# Reading a minibinder interface on a DUF771 domain-containing protein

A tryptophan on one strand of the target, a DUF771 domain-containing protein, formed an aromatic patch with two tyrosines. The binding site also included nearby loops and a largely hydrophobic helix face. The 92-residue minibinder met that face with its first helix, while its second reached all three regions.

Target sequence, possibly one domain of the protein: MEITLTEQDLLSLAKQVAPLISPAKPDQDWAKLEDIRADLFAGKAKSWIRLYIFDRFPEVQIENGHQGAWVVGAHGQGSVTKIYLPYAREWMHERHNDIDWTAKMP

Starting binder: SLASLKEYIDFGKALENRMGELERRLAEAKKKEAEALAAVKKKGTKKNKKELREAEQTRDDILIEFHNVANRYGKWKPLVDGFMKKVFGINQ

Structure prediction before any mutation:
């Protein structure tokens, strides 16, 4: 069987790869914690989110090296907490029932 | 054209090289952060606290860039691998 590279195959690849080379919507993937806590965390205070989500599920913190992590600067240690939205939304879709939404601050 | 395919392959290699560079920079940034933290613990001057905050920001900036590059690479790799398998589909 003869295998040939066709213009059609290259065009299909180009359509899929071109957005990765030159993204049309840069910077939409990251948000400051303050800016998304209403949308993603039911409006909980930042201290609540840090205690009952970031500390409770340390695998979400990128510094800990787990696949699918989505938090940088979980405790605001000199830098603003940043959230990688695609993974955060996926994680919340799968794990929101594991969060104790009724928990109170100590 | 083959020139276009080479461009797409070279893009992935550049991402892979960038990830390696960022890993090295992250190790250096973590070392500098540890040094800045030790300085703050020894003398909590305004200067030392500022340097610690800057070191923490540098580490976080590197983590963010690495995450972005790694995610682009993760999207790129299956597309090109799938293309190569489809075009050379006799290889099992």
């Amino acid at each position: 069987m003869e295998i040939t590279l066709t213009e059609q195959d290259l065009l299909s690849l180009a359509k899929q790869v071109a957005p990765l080379i030159s993204p049309a919507k840069p910077d939409q993937d990251w948000a400051k914690l303050e800016d998304i806590r209403a949308d993603l965390f039911a409006g909980k205070a930042k201290s609540w989110i840090r205690l009952y989500i970031f500390d409770r599920f340390p695998e979400v913190q990128i510094e800990n090296g787990h696949q699918g992590a989505w938090v940088v600067g979980a405790h605001g240690q000199g830098s603003v907490t940043k959230i990688y939205l695609p993974y955060a939304r996926e994680w919340m879709h799968e794990r929101h029932n594991d969060i104790d939404w009724t928990a109170k601050m100590p | 054209s083959l020139a276009s395919l080479k461009e797409y392959i070279d893009f992935g290699k550049a991402l892979e090289n960038r990830m390696g560079e960022l890993e090295r920079r992250l190790a250096e940034a973590k070392k500098k952060e540890a040094e800045a933290l030790a300085a703050v613990k020894k003398k909590g001057t305004k200067k030392n606290k500022k340097e610690l905050r800057e070191a923490e920001q540098t580490r976080d900036d590197i983590l963010i860039e690495f995450h972005n590059v790694a995610n682009r690479y993760g999207k790129w790799k299956p597309l090109v691998d799938g293309f190569m398998k489809k075009v050379f589909g006799i290889n099992q």

All structures and effects on binding were computed rather than measured. Each round mutated the current lead, the best design up to that point. Target residues are always labelled as such, and all others belong to the binder.

## The helix face and the aromatic patch

In round 1, Ser1→Phe + Tyr8→Val + Glu56→Thr + Ile90→Trp, engineered into the starting design, roughly preserved predicted binding. Tyr8, in the first helix, had covered target Leu13, Ala14, Val17 and Ile21, of which valine reached only the leucine. Thr56 gave up a hydrogen bond to the target Gly78 backbone, and neither new aromatic residue found a steady partner. A new contact between Leu5 and target Leu10 may have offset the losses. The starting design remained the lead.

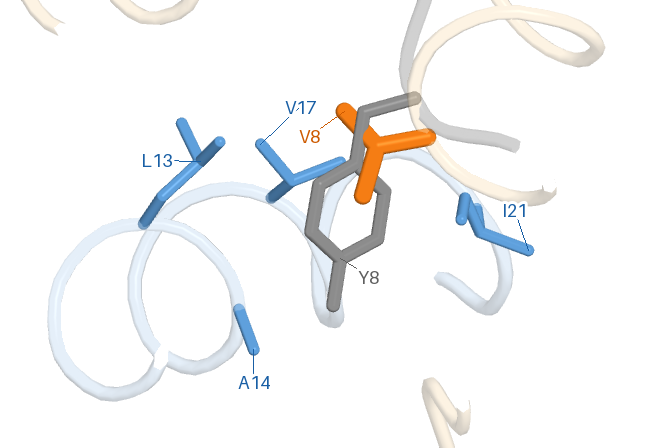
Tyr8→Val, with the old side chain in gray, the new one in orange, and target Leu13, Ala14, Val17 and Ile21 in blue. Here and below, any dashes link polar atoms that lie close in one sampled model; the text counts only contacts that most of the models share.

Round 2 tried Arg72→Trp, and the computed call was far worse. Arg72, in the second helix, had hydrogen-bonded to the backbone of target Leu20. The mutant could not be placed reliably on the target, so any explanation is tentative, but a rigid ring may fit poorly where a flexible polar chain had reached.

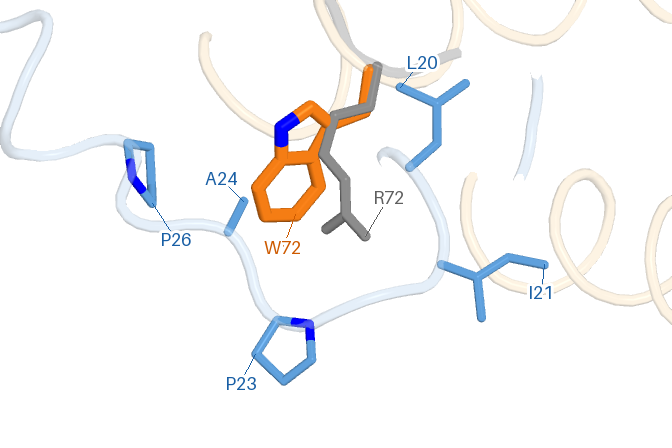
Arg72→Trp, shown with target Leu20, Ile21 and Pro23.

Predicted binding after round 3, Tyr8→Met + Gln57→Tyr + His67→Tyr + Lys86→Tyr, was weaker. Tyr67 kept histidine's place on the aromatic patch and hydrogen-bonded to the target Ala69 backbone, while Tyr57 bonded to that of target Gly78. However, Met8 fell short of target Ile21, and the salt bridge from Lys86 to target Asp9 disappeared. The losses may have outweighed the new bonds, though no single mutation could be blamed.

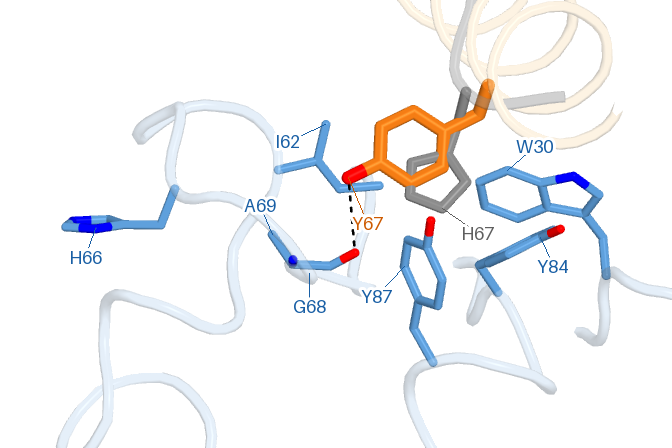
His67→Tyr among target Trp30, Ile62, Ala69, Tyr84 and Tyr87.

## Target Glu63 and the neighbouring loops

Introduced in round 4, Arg59→Lys tightened modelled binding and was carried forward. Both side chains formed a salt bridge from the second helix to target Glu63, so the contacts did not explain the gain.

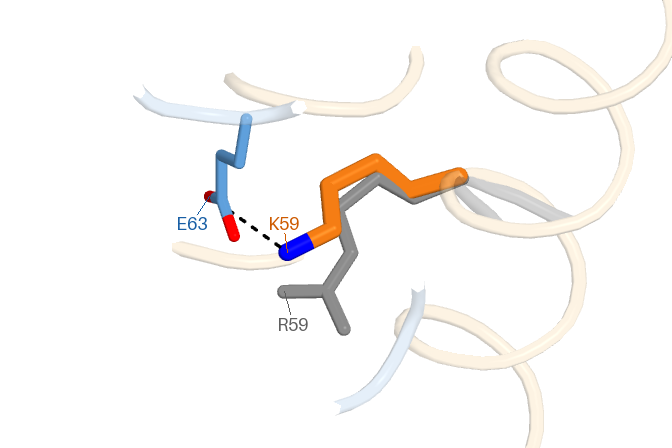
Arg59→Lys beside target Glu63.

For Glu56→Arg in round 5, the prediction was better, and the mutation joined the lead. Glutamate had rested against Gln77 in a target loop, and arginine kept that contact while adding a hydrogen bond. Its length and hydrogen-bond donors probably suited this polar loop.

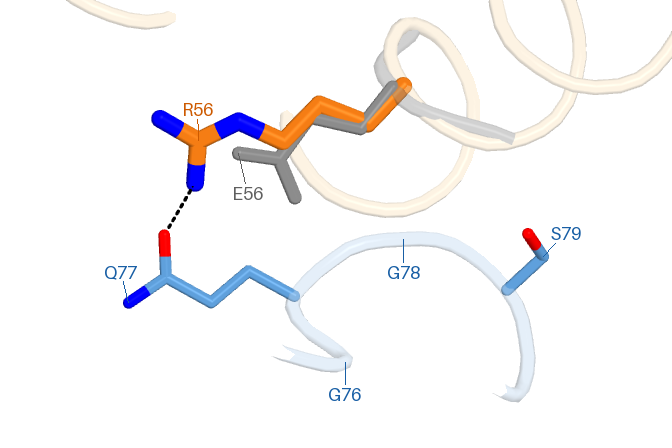
Glu56→Arg with target Gln77, Gly78 and Ser79.

After Asp60→Tyr in round 6, binding was predicted to be weaker. Aspartate had hydrogen-bonded to target Ser79, despite lying near the like charge of target Glu63. Tyrosine lay against target Val72, Gly73 and Val80 but lost that bond, and Arg56 lost its close fit against target Gln77. The small polar side chain was apparently worth more than relief from charge repulsion.

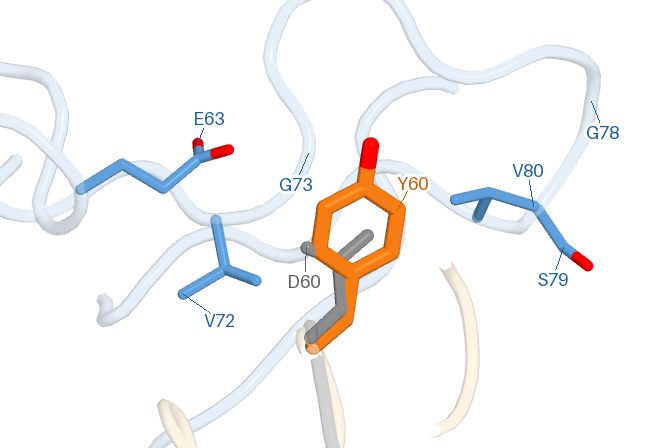
Asp60→Tyr among target Glu63, Val72, Gly73, Ser79 and Val80.

## Around target Asp9 and the tyrosine pair

Built into the current lead in round 7, Ser1→Tyr + Phe11→Val + Phe83→Gly + Lys86→Gln greatly loosened predicted binding. Phe83 had covered target Asp9, Leu10 and Leu13, whereas glycine only grazed the last. Gln86 lost the salt bridge to target Asp9, and Val11 no longer reached target Leu20. Although Tyr1 gained target Leu11, stripping so much from the helix face probably caused the drop. Glycine may also have destabilized the binder's helix.

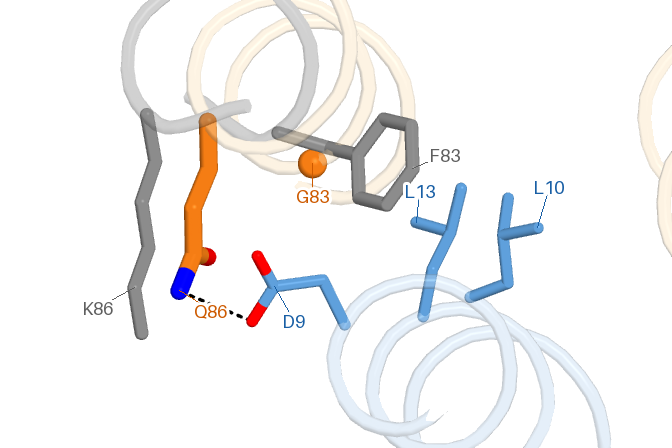
Phe83→Gly + Lys86→Gln opposite target Asp9, Leu10 and Leu13.

Round 8, Asn71→Tyr, drew a worse prediction. Asparagine had hydrogen-bonded to target Tyr84 and Tyr87. The new ring leaned on the latter alone, and Arg56 lost its hydrogen bond to target Gln77. Tyrosine may have been too large to engage both rings.

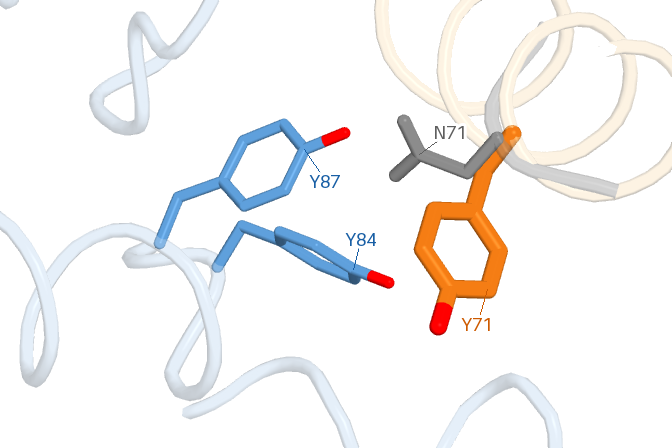
Asn71→Tyr beside target Tyr84 and Tyr87.

Computed binding after Asn71→Val in round 9 was stronger, making this the current lead. Valine also surrendered the hydrogen bonds, but nestled against both target tyrosines, while Leu63 gained contact with target Val72. Together, the two rounds suggested that a compact nonpolar fit to both rings could more than replace those bonds.

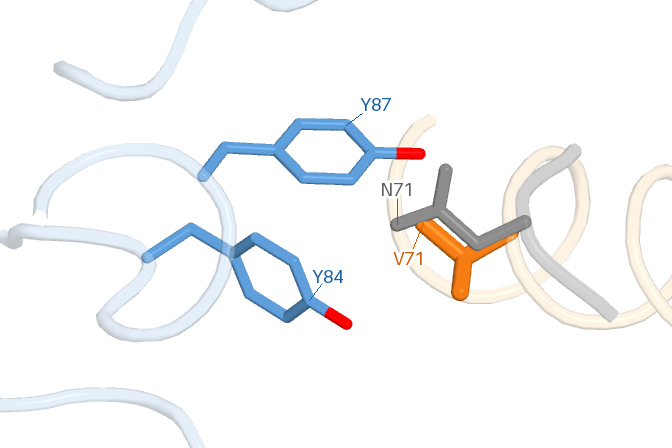
Asn71→Val beside target Tyr84 and Tyr87.

## The leucines of the target helix

In round 10, Phe83→Trp left predicted binding about the same and was not kept. Tryptophan held target Asp9 and Leu13 but lost target Leu10, so the larger ring offered no evident advantage.

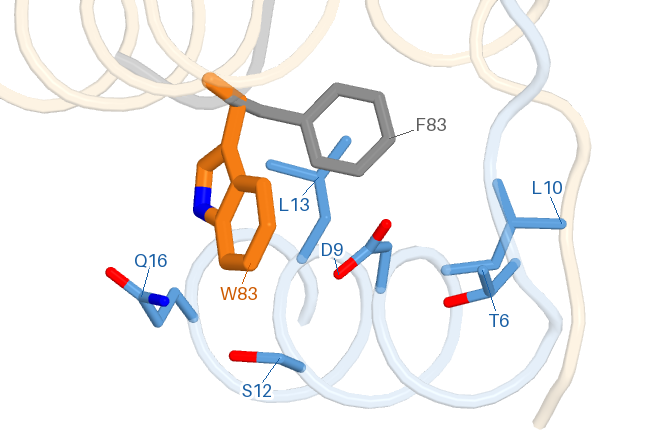
Phe83→Trp with target Asp9, Leu10 and Leu13.

The computed call on Leu5→Trp in round 11 was no real difference. Leu5, early in the first helix, had only brushed target Leu10 and Leu13, and tryptophan merely skimmed the latter, suggesting a peripheral position.

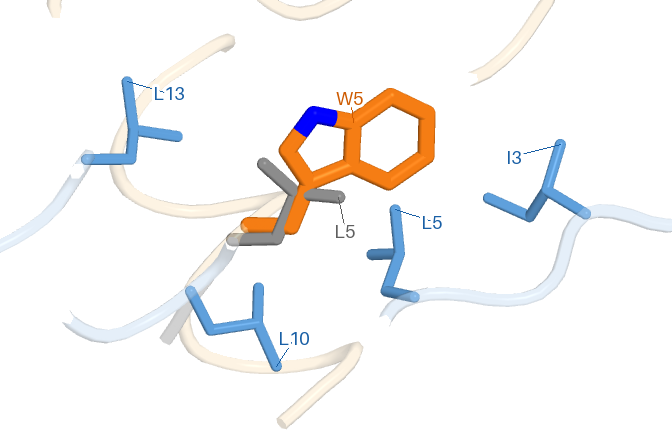
Leu5→Trp near target Leu10 and Leu13.

Modelled binding after Leu5→Ile in round 12 was essentially unchanged. Isoleucine settled more firmly against target Leu10, but this position seemed indifferent among the hydrophobic residues tried. The lead kept leucine.

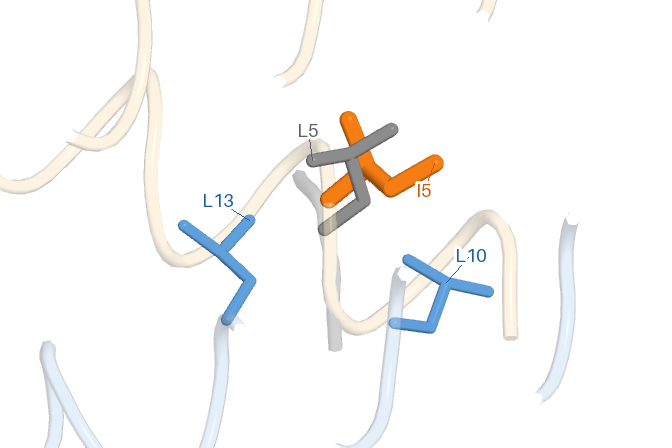
Leu5→Ile near target Leu10 and Leu13.

## From target Glu63 across to the helix face

Placed in the current lead in round 13, Leu63→Lys loosened predicted binding. Leucine had touched target Ile62, Glu63 and Val72. Lysine formed a salt bridge with target Glu63 but left target Ile62, and Lys59 lost its own bridge. The new charge seemingly displaced an existing pairing at the cost of hydrophobic contact.

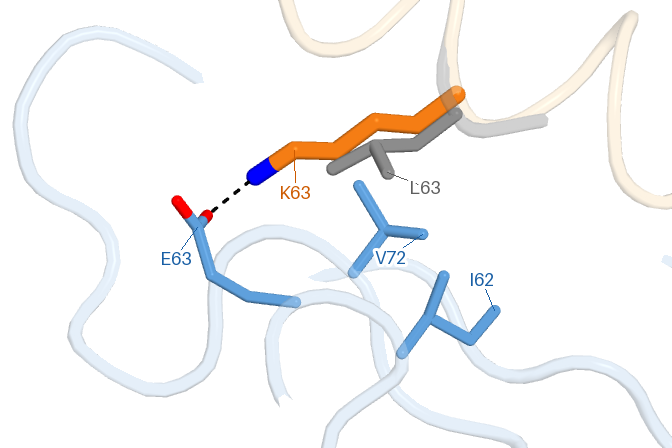
Leu63→Lys among target Ile62, Glu63 and Val72.

Round 14 combined Ala3→Pro + Tyr8→Ile + Arg25→Met + Ile64→Trp, and the prediction was better, so all four were kept. Ala3, in the N-terminal loop, had lacked a steady partner. Proline met target Ala14, Ala18 and Ile21, while Leu2 gained target Ala14 and Lys15. Ile8 retained target Leu13, Ala14 and Val17, leaving target Ile21 to the proline and Phe11. Trp64 kept target Trp30 but lost target Val72 and Lys82, and position 25 stayed out of steady contact. Wider coverage of the helix face was a plausible cause, but no mutation was tested alone.

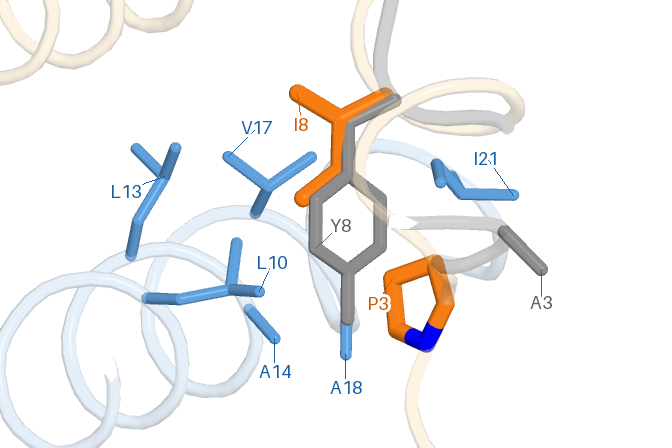
Tyr8→Ile + Ala3→Pro along target Leu13, Ala14, Val17, Ala18 and Ile21.

Predicted binding after Phe83→Trp, retried on this lead in round 15, was about the same. This time both rings covered target Asp9, Leu10 and Leu13, suggesting that phenylalanine, which stayed, was already large enough.

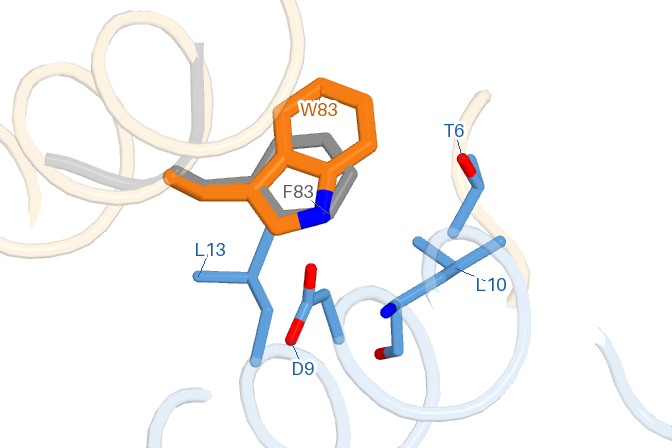
Phe83→Trp with target Thr6, Asp9, Leu10 and Leu13.

Engineered in round 16, Arg72→Gln roughly preserved modelled binding and was not adopted. Glutamine maintained the hydrogen bond to the target Leu20 backbone, though Trp76 lost contact with target Val17. Set beside round 2, this suggested that a flexible hydrogen-bond donor mattered more here than positive charge.

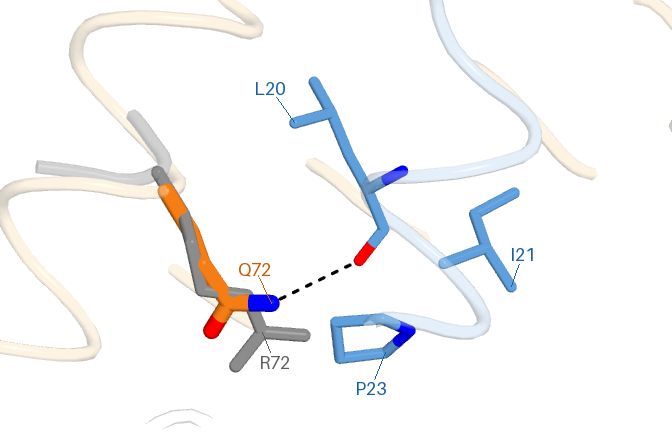
Arg72→Gln with target Leu20, Ile21 and Pro23.

## What this target wants from a binder

The best design came from round 14 and was predicted to bind far better than the start. It carried Ala3→Pro + Tyr8→Ile + Arg25→Met + Glu56→Arg + Arg59→Lys + Ile64→Trp + Asn71→Val.

Final binder: SLPSLKEIIDFGKALENRMGELERMLAEAKKKEAEALAAVKKKGTKKNKKELREARQTKDDILWEFHNVAVRYGKWKPLVDGFMKKVFGINQ

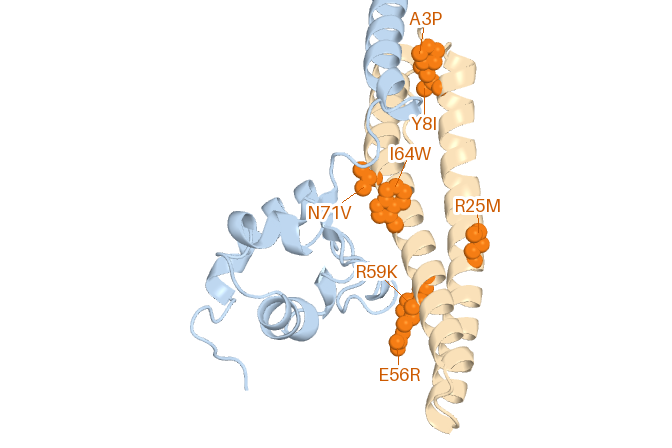
The whole final complex, with the target in pale blue, the binder in pale orange, and side chains that differ from the start as orange spheres.

Along the target helix, the predictions favored hydrophobic coverage from positions 3, 8 and 11, an aromatic ring at 83, and Lys86 beside target Asp9, although this evidence came mostly from combined mutations. At the aromatic patch they favored compact, nonpolar Val71, with Trp64 and His67 supplying contacts whose separate value was untested. Around target Glu63 and the loops, they favored Arg56, Lys59, small polar Asp60 and hydrophobic Leu63. Position 72 suited a flexible donor, either arginine or glutamine.

The predictions argued against bulky rings at 60, 71 and 72, a competing lysine at 63, and giving up the contacts of 11, 83 and 86 together. Extra bulk at 5 or 83 brought no predicted benefit.